Swapping residues in an antibody against UPF0102 protein DWQ28_09275

The target is UPF0102 protein DWQ28_09275, from Pseudomonadota: MIRIIGQRWEVCAAQFLRTREVTTIASNVRSRFGEIDLVALDGDTLVFIEVKFRATSRFGPASFSVTKRQQRRIALTADVFRSQHVEYCHWHCRFDIIGFDQSEGQIRLTWLQAAFYNTE

The starting antibody Fv, numbered sequentially along each chain: VH: EVQLVESGGGLVQPGRSLRLSCAASGFIDIYDEMHWARQVPGKGLEWVSGITLFIGSIEYADSVKGRFAMSRDNAKNSLYLEMNSLRTEDTALYYCAKDVYSDNPGIGNGMAVWGQGTTVTVSS VL: DIQMTQSPSSLSASVGDRVTITCRASQSIYNFLSWYQQKPGKAPKLLINSATSLQSGVPPWFSGSGSGTDFTLTISSLQPEDFATYYCQQSKTAKYTFGQGTKVEIK

The two are predicted to dock like this:
Amino acid sequence: MIRIIGQRWEVCAAQFLRTREVTTIASNVRSRFGEIDLVALDGDTLVFIEVKFRATSRFGPASFSVTKRQQRRIALTADVFRSQHVEYCHWHCRFDIIGFDQSEGQIRLTWLQAAFYNTE
Amino acid sequence: EVQLVESGGGLVQPGRSLRLSCAASGFIDIYDEMHWARQVPGKGLEWVSGITLFIGSIEYADSVKGRFAMSRDNAKNSLYLEMNSLRTEDTALYYCAKDVYSDNPGIGNGMAVWGQGTTVTVSS
Amino acid sequence: DIQMTQSPSSLSASVGDRVTITCRASQSIYNFLSWYQQKPGKAPKLLINSATSLQSGVPPWFSGSGSGTDFTLTISSLQPEDFATYYCQQSKTAKYTFGQGTKVEIK
Repeated sequence: MIRIIGQRWEVCAAQFLRTREVTTIASNVRSRFGEIDLVALDGDTLVFIEVKFRATSRFGPASFSVTKRQQRRIALTADVFRSQHVEYCHWHCRFDIIGFDQSEGQIRLTWLQAAFYNTE
Repeated sequence: EVQLVESGGGLVQPGRSLRLSCAASGFIDIYDEMHWARQVPGKGLEWVSGITLFIGSIEYADSVKGRFAMSRDNAKNSLYLEMNSLRTEDTALYYCAKDVYSDNPGIGNGMAVWGQGTTVTVSS
Repeated sequence: DIQMTQSPSSLSASVGDRVTITCRASQSIYNFLSWYQQKPGKAPKLLINSATSLQSGVPPWFSGSGSGTDFTLTISSLQPEDFATYYCQQSKTAKYTFGQGTKVEIK
């Protein structure tokens, strides 16, 4: 019997990304500013990913978003990560959202690439 | 403890089809990945296909893509490999294997659980 | 596809010897490398995942090192039960690939 042990949406997102040749290299990256759910490599691009879950798909895939405050906290945490990993400090960065929601009793996955930009 | 038992191997002629089954006993996390690998006697291991159990994403080795179809039945704790258009080079011992979920995102999991294999022989 | 090349293809060694086996990837796989041991007539046994992490129950004389493209499995003092074939395997992509194997034989 296969059973679900808690909510592991970050694991599901990482598995999906791997099928798209995007390799996750870190998760739950923390700084005094905030947290990043996943950090991945998409070719020569360093991708910072926020994973979200909604119990309803009523608002559609394009409505997955993060607030401006959350965007800034993610960007600051991304800068900390880059400073701690010199191999990536000059790489192009991208901020993505992977959303999961329920539609007709099924889980849907939405991948919004470049969902926001570092405004600093 | 998880145990995997393969079945459905046998002798078939080239061009024919065969369906392999892998029955799992014990607990499987829905975030685990399941795989088929094969080995020609006296030769090395070759990965054949893999599936993520929750998302249902499937990948195949180029040597079998388009001919083999992998599926699962989560309620029966079973994994299947439908092998079509079999060739003599598909002759091998076929293993079912399971990755385990990793808390670290690299998710570069090793296949920690293996069955004992089921033999497929494709010859005229 | 990512090709995995092991070296050597085979080796002969005595009990107590230090044995090293190398695995080279055709592109960076970061640390997504596993090592397996296989004895004749048996299924493979996972020894190491993530390049360096020993699986539970694996003897402490096994170790793994490396990242990127070059990886090493070391058996610091070969025991009689360690004569086997060893495989590396990458999991950076969802299309896994194995090395061709290294057979460790009694001298």

However plausible, the structures and binding effects here are computed, not measured.

How does light-chain S91→T/T93→V, in CDR-L3, compare with its parent, the starting design?

Prediction: It scores far below the parent, which stays. The backbone of light-chain S91 hydrogen-bonds to target R18, and light-chain T93 grazes the same arginine. The candidate has no reliable modelled pose, so crowding by threonine's extra methyl or the loss of the hydroxyl at position 93 can only be guesses at a cause.

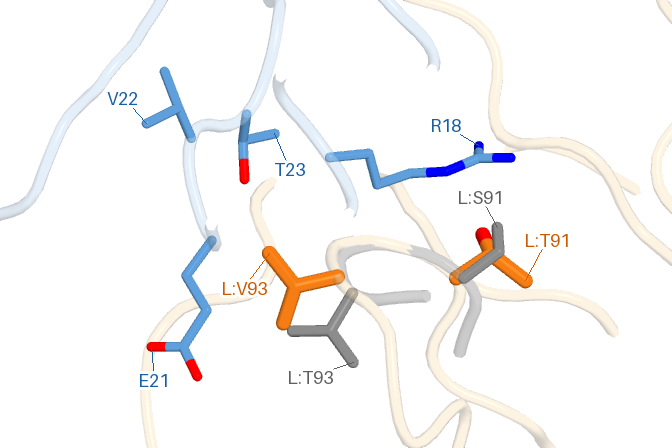
Light-chain S91→T/T93→V, with old side chains gray, new ones orange, and target R18, E21, V22 and T23 blue. Only one of the repeated predictions is pictured each time, with dashes for its possible hydrogen bonds; the text counts only contacts that most of the models share.

What comes of heavy-chain I28→V/light-chain Y96→D?

Prediction: The candidate scores below the parent and is dropped. Heavy-chain I28 rests against target I2, while light-chain Y96 only brushes target R18. An aspartate near arginine might form a salt bridge, but the new complex is too uncertain to show one or to explain the decline.

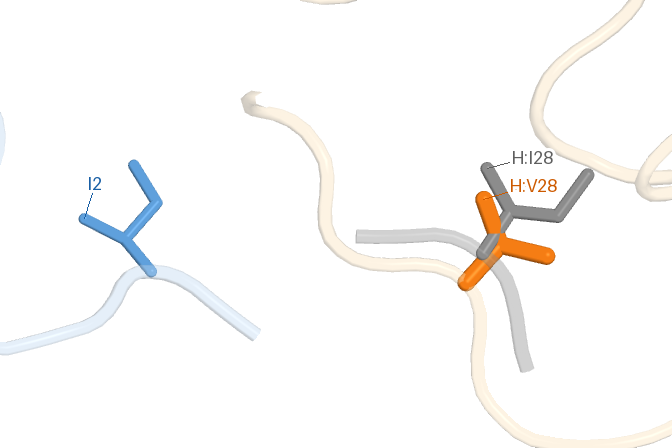
Heavy-chain I28→V beside target I2.

How does heavy-chain F54→W/light-chain A94→V fare?

Prediction: Scoring far above the parent, it becomes the new parent. In CDR-H2, phenylalanine touches target W9 and C12. Tryptophan keeps C12, reaches target F16, F100, I107 and L109, and hydrogen-bonds to target Q15. Its larger ring system, which carries an NH donor, seems suited to a hydrophobic patch with a polar edge. The light-chain valine keeps alanine's contact with target T19 and adds R18. Meanwhile, heavy-chain I28 stops packing against target I2, and heavy-chain Y31 loses its hydrogen bonds to the backbone of target G6 and R8. The gains apparently outweigh these losses, though neither swap can be credited alone.

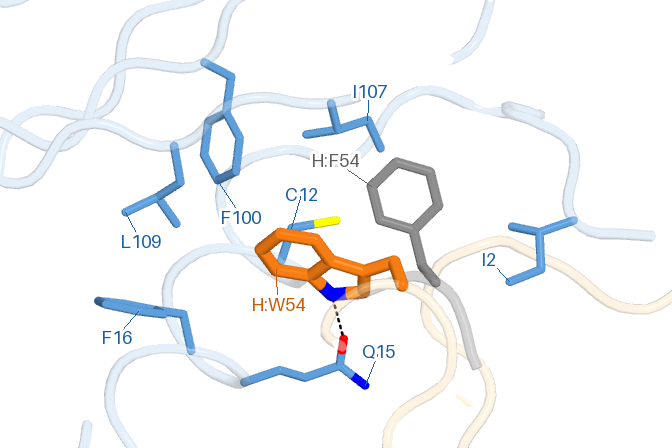
Heavy-chain F54→W among target C12, Q15, F16, F100, I107 and L109.

What does heavy-chain Y101→L/light-chain Y30→F do?

Prediction: It scores above the parent, and both swaps carry forward. In CDR-H3, tyrosine contacts target R8, whereas leucine also reaches the nonpolar V11. In CDR-L1, phenylalanine covers target T23, I25 and L41 just as tyrosine does. Better aliphatic packing or the removal of a hydroxyl from a largely nonpolar surface could account for the gain.

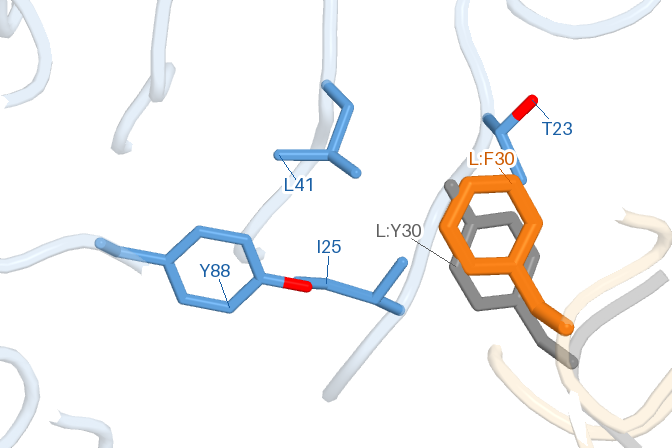
Light-chain Y30→F with target T23, I25, L41 and Y88.

What happens when light-chain F32→Y adds a hydroxyl to CDR-L1?

Prediction: This candidate scores above the parent and replaces it. The ring still lies against target T23, and the tyrosine now hydrogen-bonds to the backbone of target T24. The gain belongs to this lone swap, probably because it satisfies a backbone polar group without giving up packing.

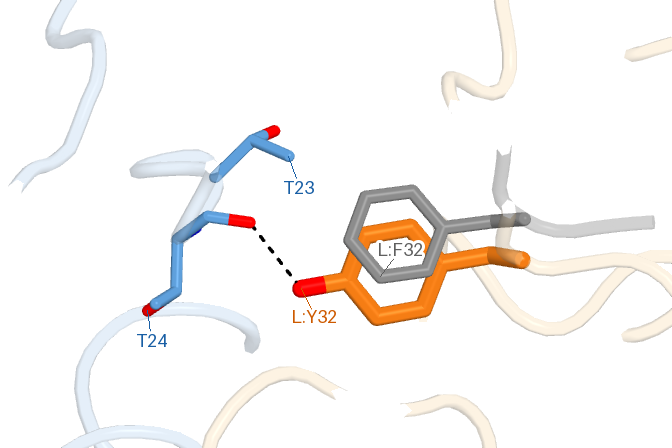
Light-chain F32→Y beside target T23 and T24.

Where does heavy-chain I30→F/light-chain T93→R land?

Prediction: It scores about level with the parent, which is kept. In CDR-H1, isoleucine contacts target I2 and I4, while phenylalanine lies against R8, W9 and C12 instead. The light-chain arginine exchanges threonine's faint contact with target R18 for a salt bridge to target E21. However, heavy-chain F27 leaves target R3, heavy-chain N77 loses its hydrogen bond to the target M1 backbone, and heavy-chain D103 loses its salt bridge to target R8. Gains and losses may cancel.

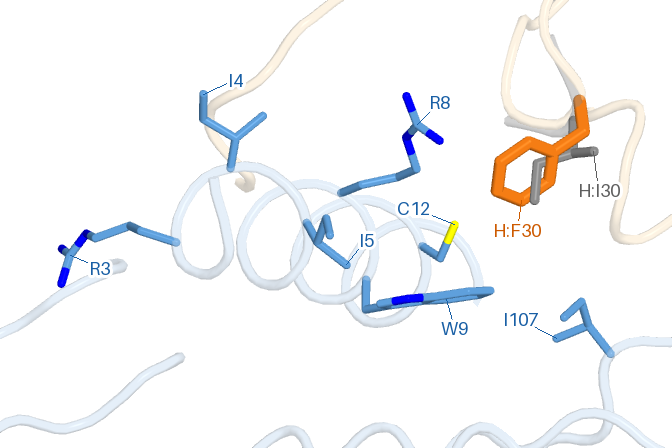
Heavy-chain I30→F with target I4, R8, W9 and C12.

What is the effect of heavy-chain W54→Y/G106→A?

Prediction: The pair scores below the parent and is set aside. Tyrosine keeps target C12, F100 and I107 and picks up W9, but gives up F16, L109 and the hydrogen bond to Q15. In CDR-H3, alanine meets target A26, where glycine only skims A14 and T24. Poorer coverage by the smaller ring is a likely cause, although the alanine may contribute.

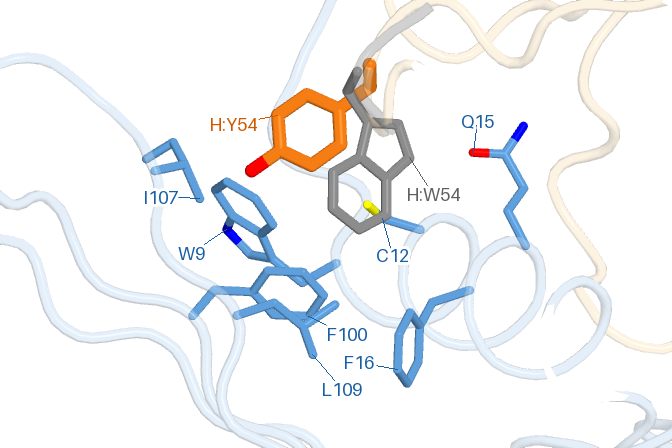
Heavy-chain W54→Y among target W9, C12, Q15, F16, F100, I107 and L109.

How does heavy-chain G106→T/I107→Q compare?

Prediction: Candidate and parent score about the same, so the parent stays. Threonine replaces glycine's glancing contacts with packing against target A26 and S27, while neither isoleucine nor glutamine holds a lasting contact. Heavy-chain position 106 thus seems to have room for a side chain, which points tentatively to position 54 as the source of the previous decline.

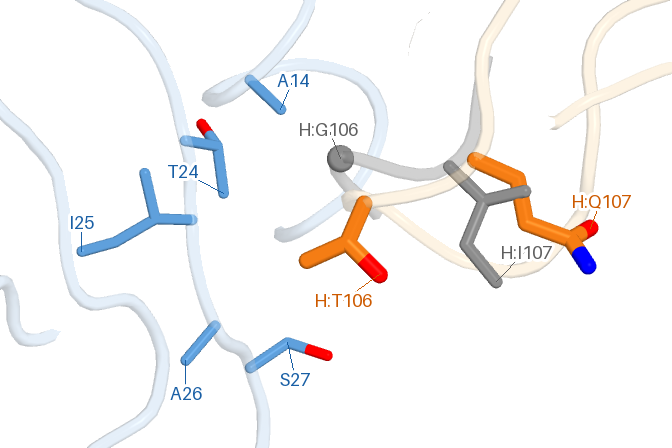
Heavy-chain G106→T/I107→Q near target A14, T24, A26 and S27.

What follows from heavy-chain F27→I/I55→L?

Prediction: It scores on a par with the parent and is not adopted. Heavy-chain position 27 loses its contact with target R3, and leucine at 55 keeps target F16 but not Q15. The lost packing appears to matter little.

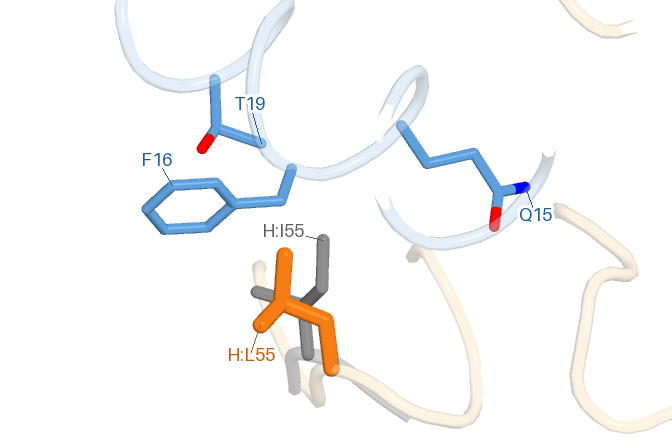
Heavy-chain I55→L beside target Q15, F16 and T19.

What about heavy-chain Y31→I/light-chain V94→S?

Prediction: The score is essentially unchanged, and the parent remains. Isoleucine keeps target R8 but loses tyrosine's contacts with V11 and C12; the hydrogen bond to target Q15 survives, being made by the binder's backbone. Serine trades valine's packing against target R18 and T19 for a hydrogen bond to R18. Heavy-chain I30 also lets go of target I4, and heavy-chain N77 of target M1. The new bond may compensate, or the lost contacts may be worth little.

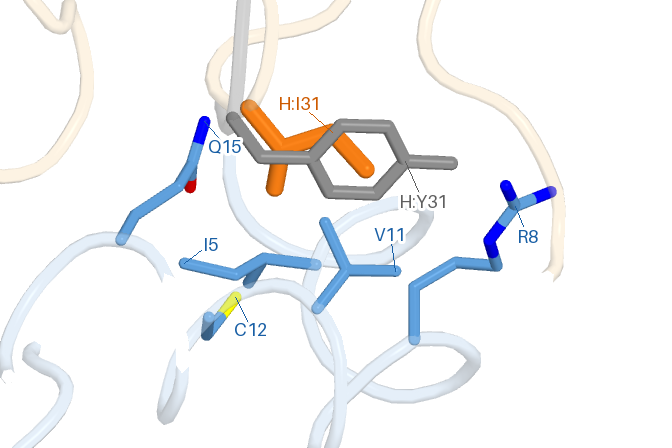
Heavy-chain Y31→I with target R8, V11, C12 and Q15.

How does the design respond to heavy-chain L53→V/light-chain Y32→T?

Prediction: It scores below the parent, so neither swap is kept. Valine hardly reaches target I2, which leucine packs against. Threonine scarcely meets target T23 and lacks tyrosine's hydrogen bond to the T24 backbone. Elsewhere, heavy-chain W54, I55 and N77 lose target L109, F16 and M1, respectively. Both replacements may be too short. That fits the earlier gain from light-chain Y32, but their effects are not separated.

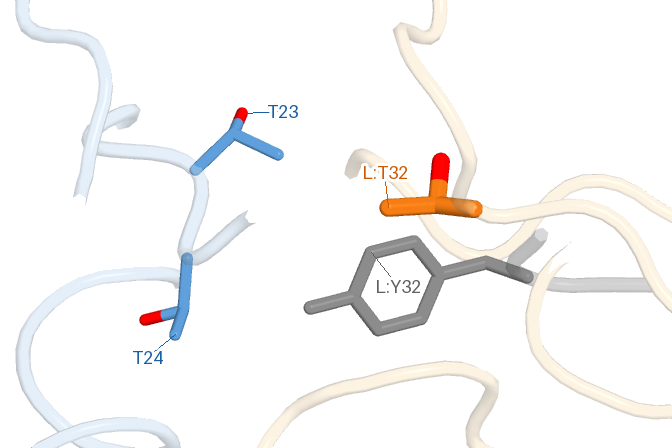
Light-chain Y32→T beside target T23 and T24.

What does heavy-chain L101→A do by itself?

Prediction: The candidate scores roughly even with the parent, which stays. Leucine rests on target R8 in this parent, whereas alanine only grazes R8 and V11, and the bond from heavy-chain N77 to target M1 disappears. Leucine's packing therefore looks dispensable. The earlier gain may owe more to removing tyrosine here, or to light-chain Y30→F.

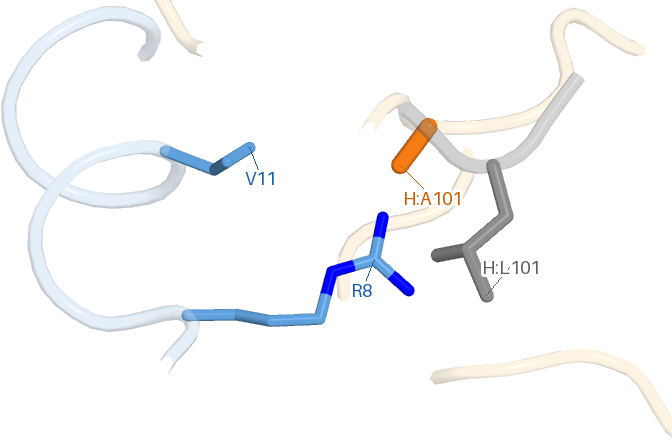
Heavy-chain L101→A near target R8 and V11.

Where does heavy-chain F27→L/I30→D stand?

Prediction: It scores alongside the parent and is not carried forward. Leucine loses phenylalanine's contact with target R3. Aspartate gives up isoleucine's packing against target I2 and I4, but touches R3 and hydrogen-bonds to its backbone. Heavy-chain W54 gains target I2, while heavy-chain N77 loses target M1. The target's N-terminal stretch seems to accept either polar or nonpolar partners.

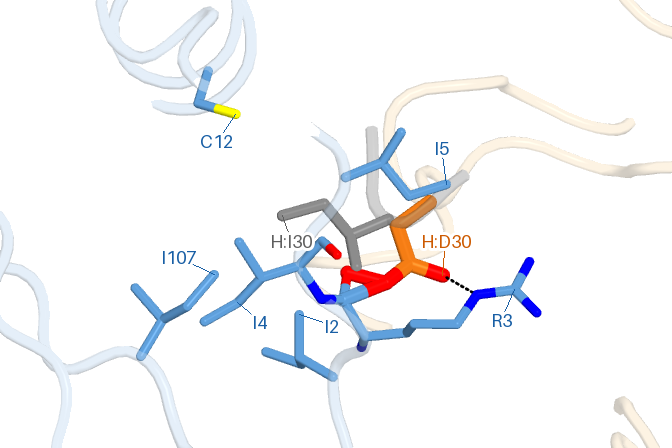
Heavy-chain I30→D with target I2, R3 and I4.

What results from heavy-chain I30→M/light-chain F30→W?

Prediction: Scoring neither clearly above nor below, it leaves the parent in place. Methionine keeps target I4 and exchanges I2 for W9 and I107. Tryptophan covers the same target T23, I25 and L41 as phenylalanine, so the larger ring finds no new partner. Heavy-chain I107 gains target A14, while heavy-chain P105 loses target E10 and heavy-chain N77 loses target M1. The contacts appear to shift without net benefit.

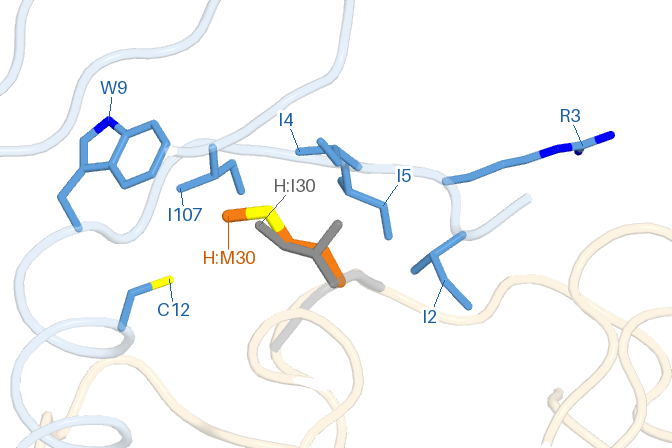
Heavy-chain I30→M among target I2, I4, W9 and I107.

How does heavy-chain F27→L fare alone?

Prediction: It scores much like the parent, which is retained. Leucine makes no stable contact in place of phenylalanine's with target R3. Heavy-chain I30 also loses target I2 and I4, and heavy-chain N77 loses target M1. Shedding all this at no evident cost suggests that these N-terminal contacts add little to predicted binding.

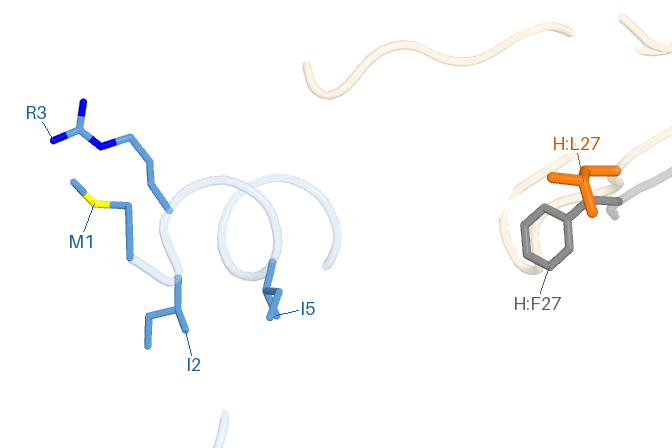
Heavy-chain F27→L near target M1, I2, R3 and I5.

The best design overall carries heavy-chain F54→W/Y101→L and light-chain Y30→F/F32→Y/A94→V. It scores far above the starting design, and its interface is modelled with confidence.

Its sequence is: VH: EVQLVESGGGLVQPGRSLRLSCAASGFIDIYDEMHWARQVPGKGLEWVSGITLWIGSIEYADSVKGRFAMSRDNAKNSLYLEMNSLRTEDTALYYCAKDVLSDNPGIGNGMAVWGQGTTVTVSS VL: DIQMTQSPSSLSASVGDRVTITCRASQSIFNYLSWYQQKPGKAPKLLINSATSLQSGVPPWFSGSGSGTDFTLTISSLQPEDFATYYCQQSKTVKYTFGQGTKVEIK

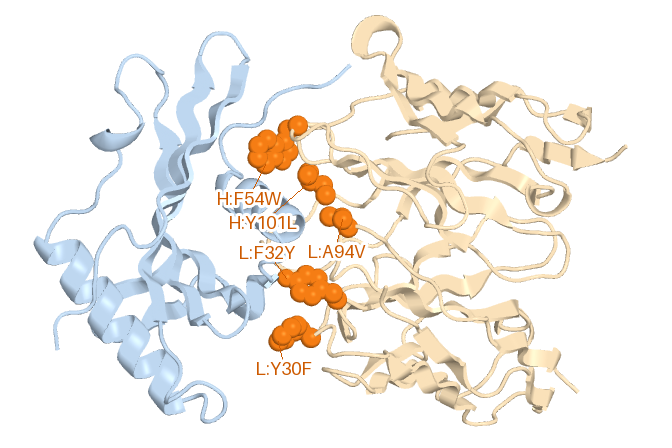
The whole final complex, with the target pale blue, the binder pale orange and side chains that differ from the start as orange spheres.

Against this target, the predictions favor aromatic side chains on two surfaces. One is the hydrophobic patch of target C12, F16, F100, I107 and L109, where tryptophan at heavy-chain 54 also hydrogen-bonds to target Q15, though its benefit is inferred from paired swaps. The other lies around target T23, I25 and L41, where phenylalanine suffices at light-chain 30 and tyrosine at light-chain 32 bonds to the target T24 backbone, the only gain traced to a single swap. The favored design also meets target R18 with valine at light-chain 94 and a salt bridge from heavy-chain E33, whose contribution is untested.

Heavy-chain 27, 30, 31 and 55 tolerate the alternatives tried, and either leucine or alanine serves at heavy-chain 101. On the evidence of paired swaps, the predictions discourage a smaller ring at heavy-chain 54 and shortening heavy-chain 53 together with light-chain 32. They also disfavor light-chain S91→T/T93→V and heavy-chain I28→V/light-chain Y96→D, both of which alter CDR-L3 near target R18 and leave the binding pose uncertain.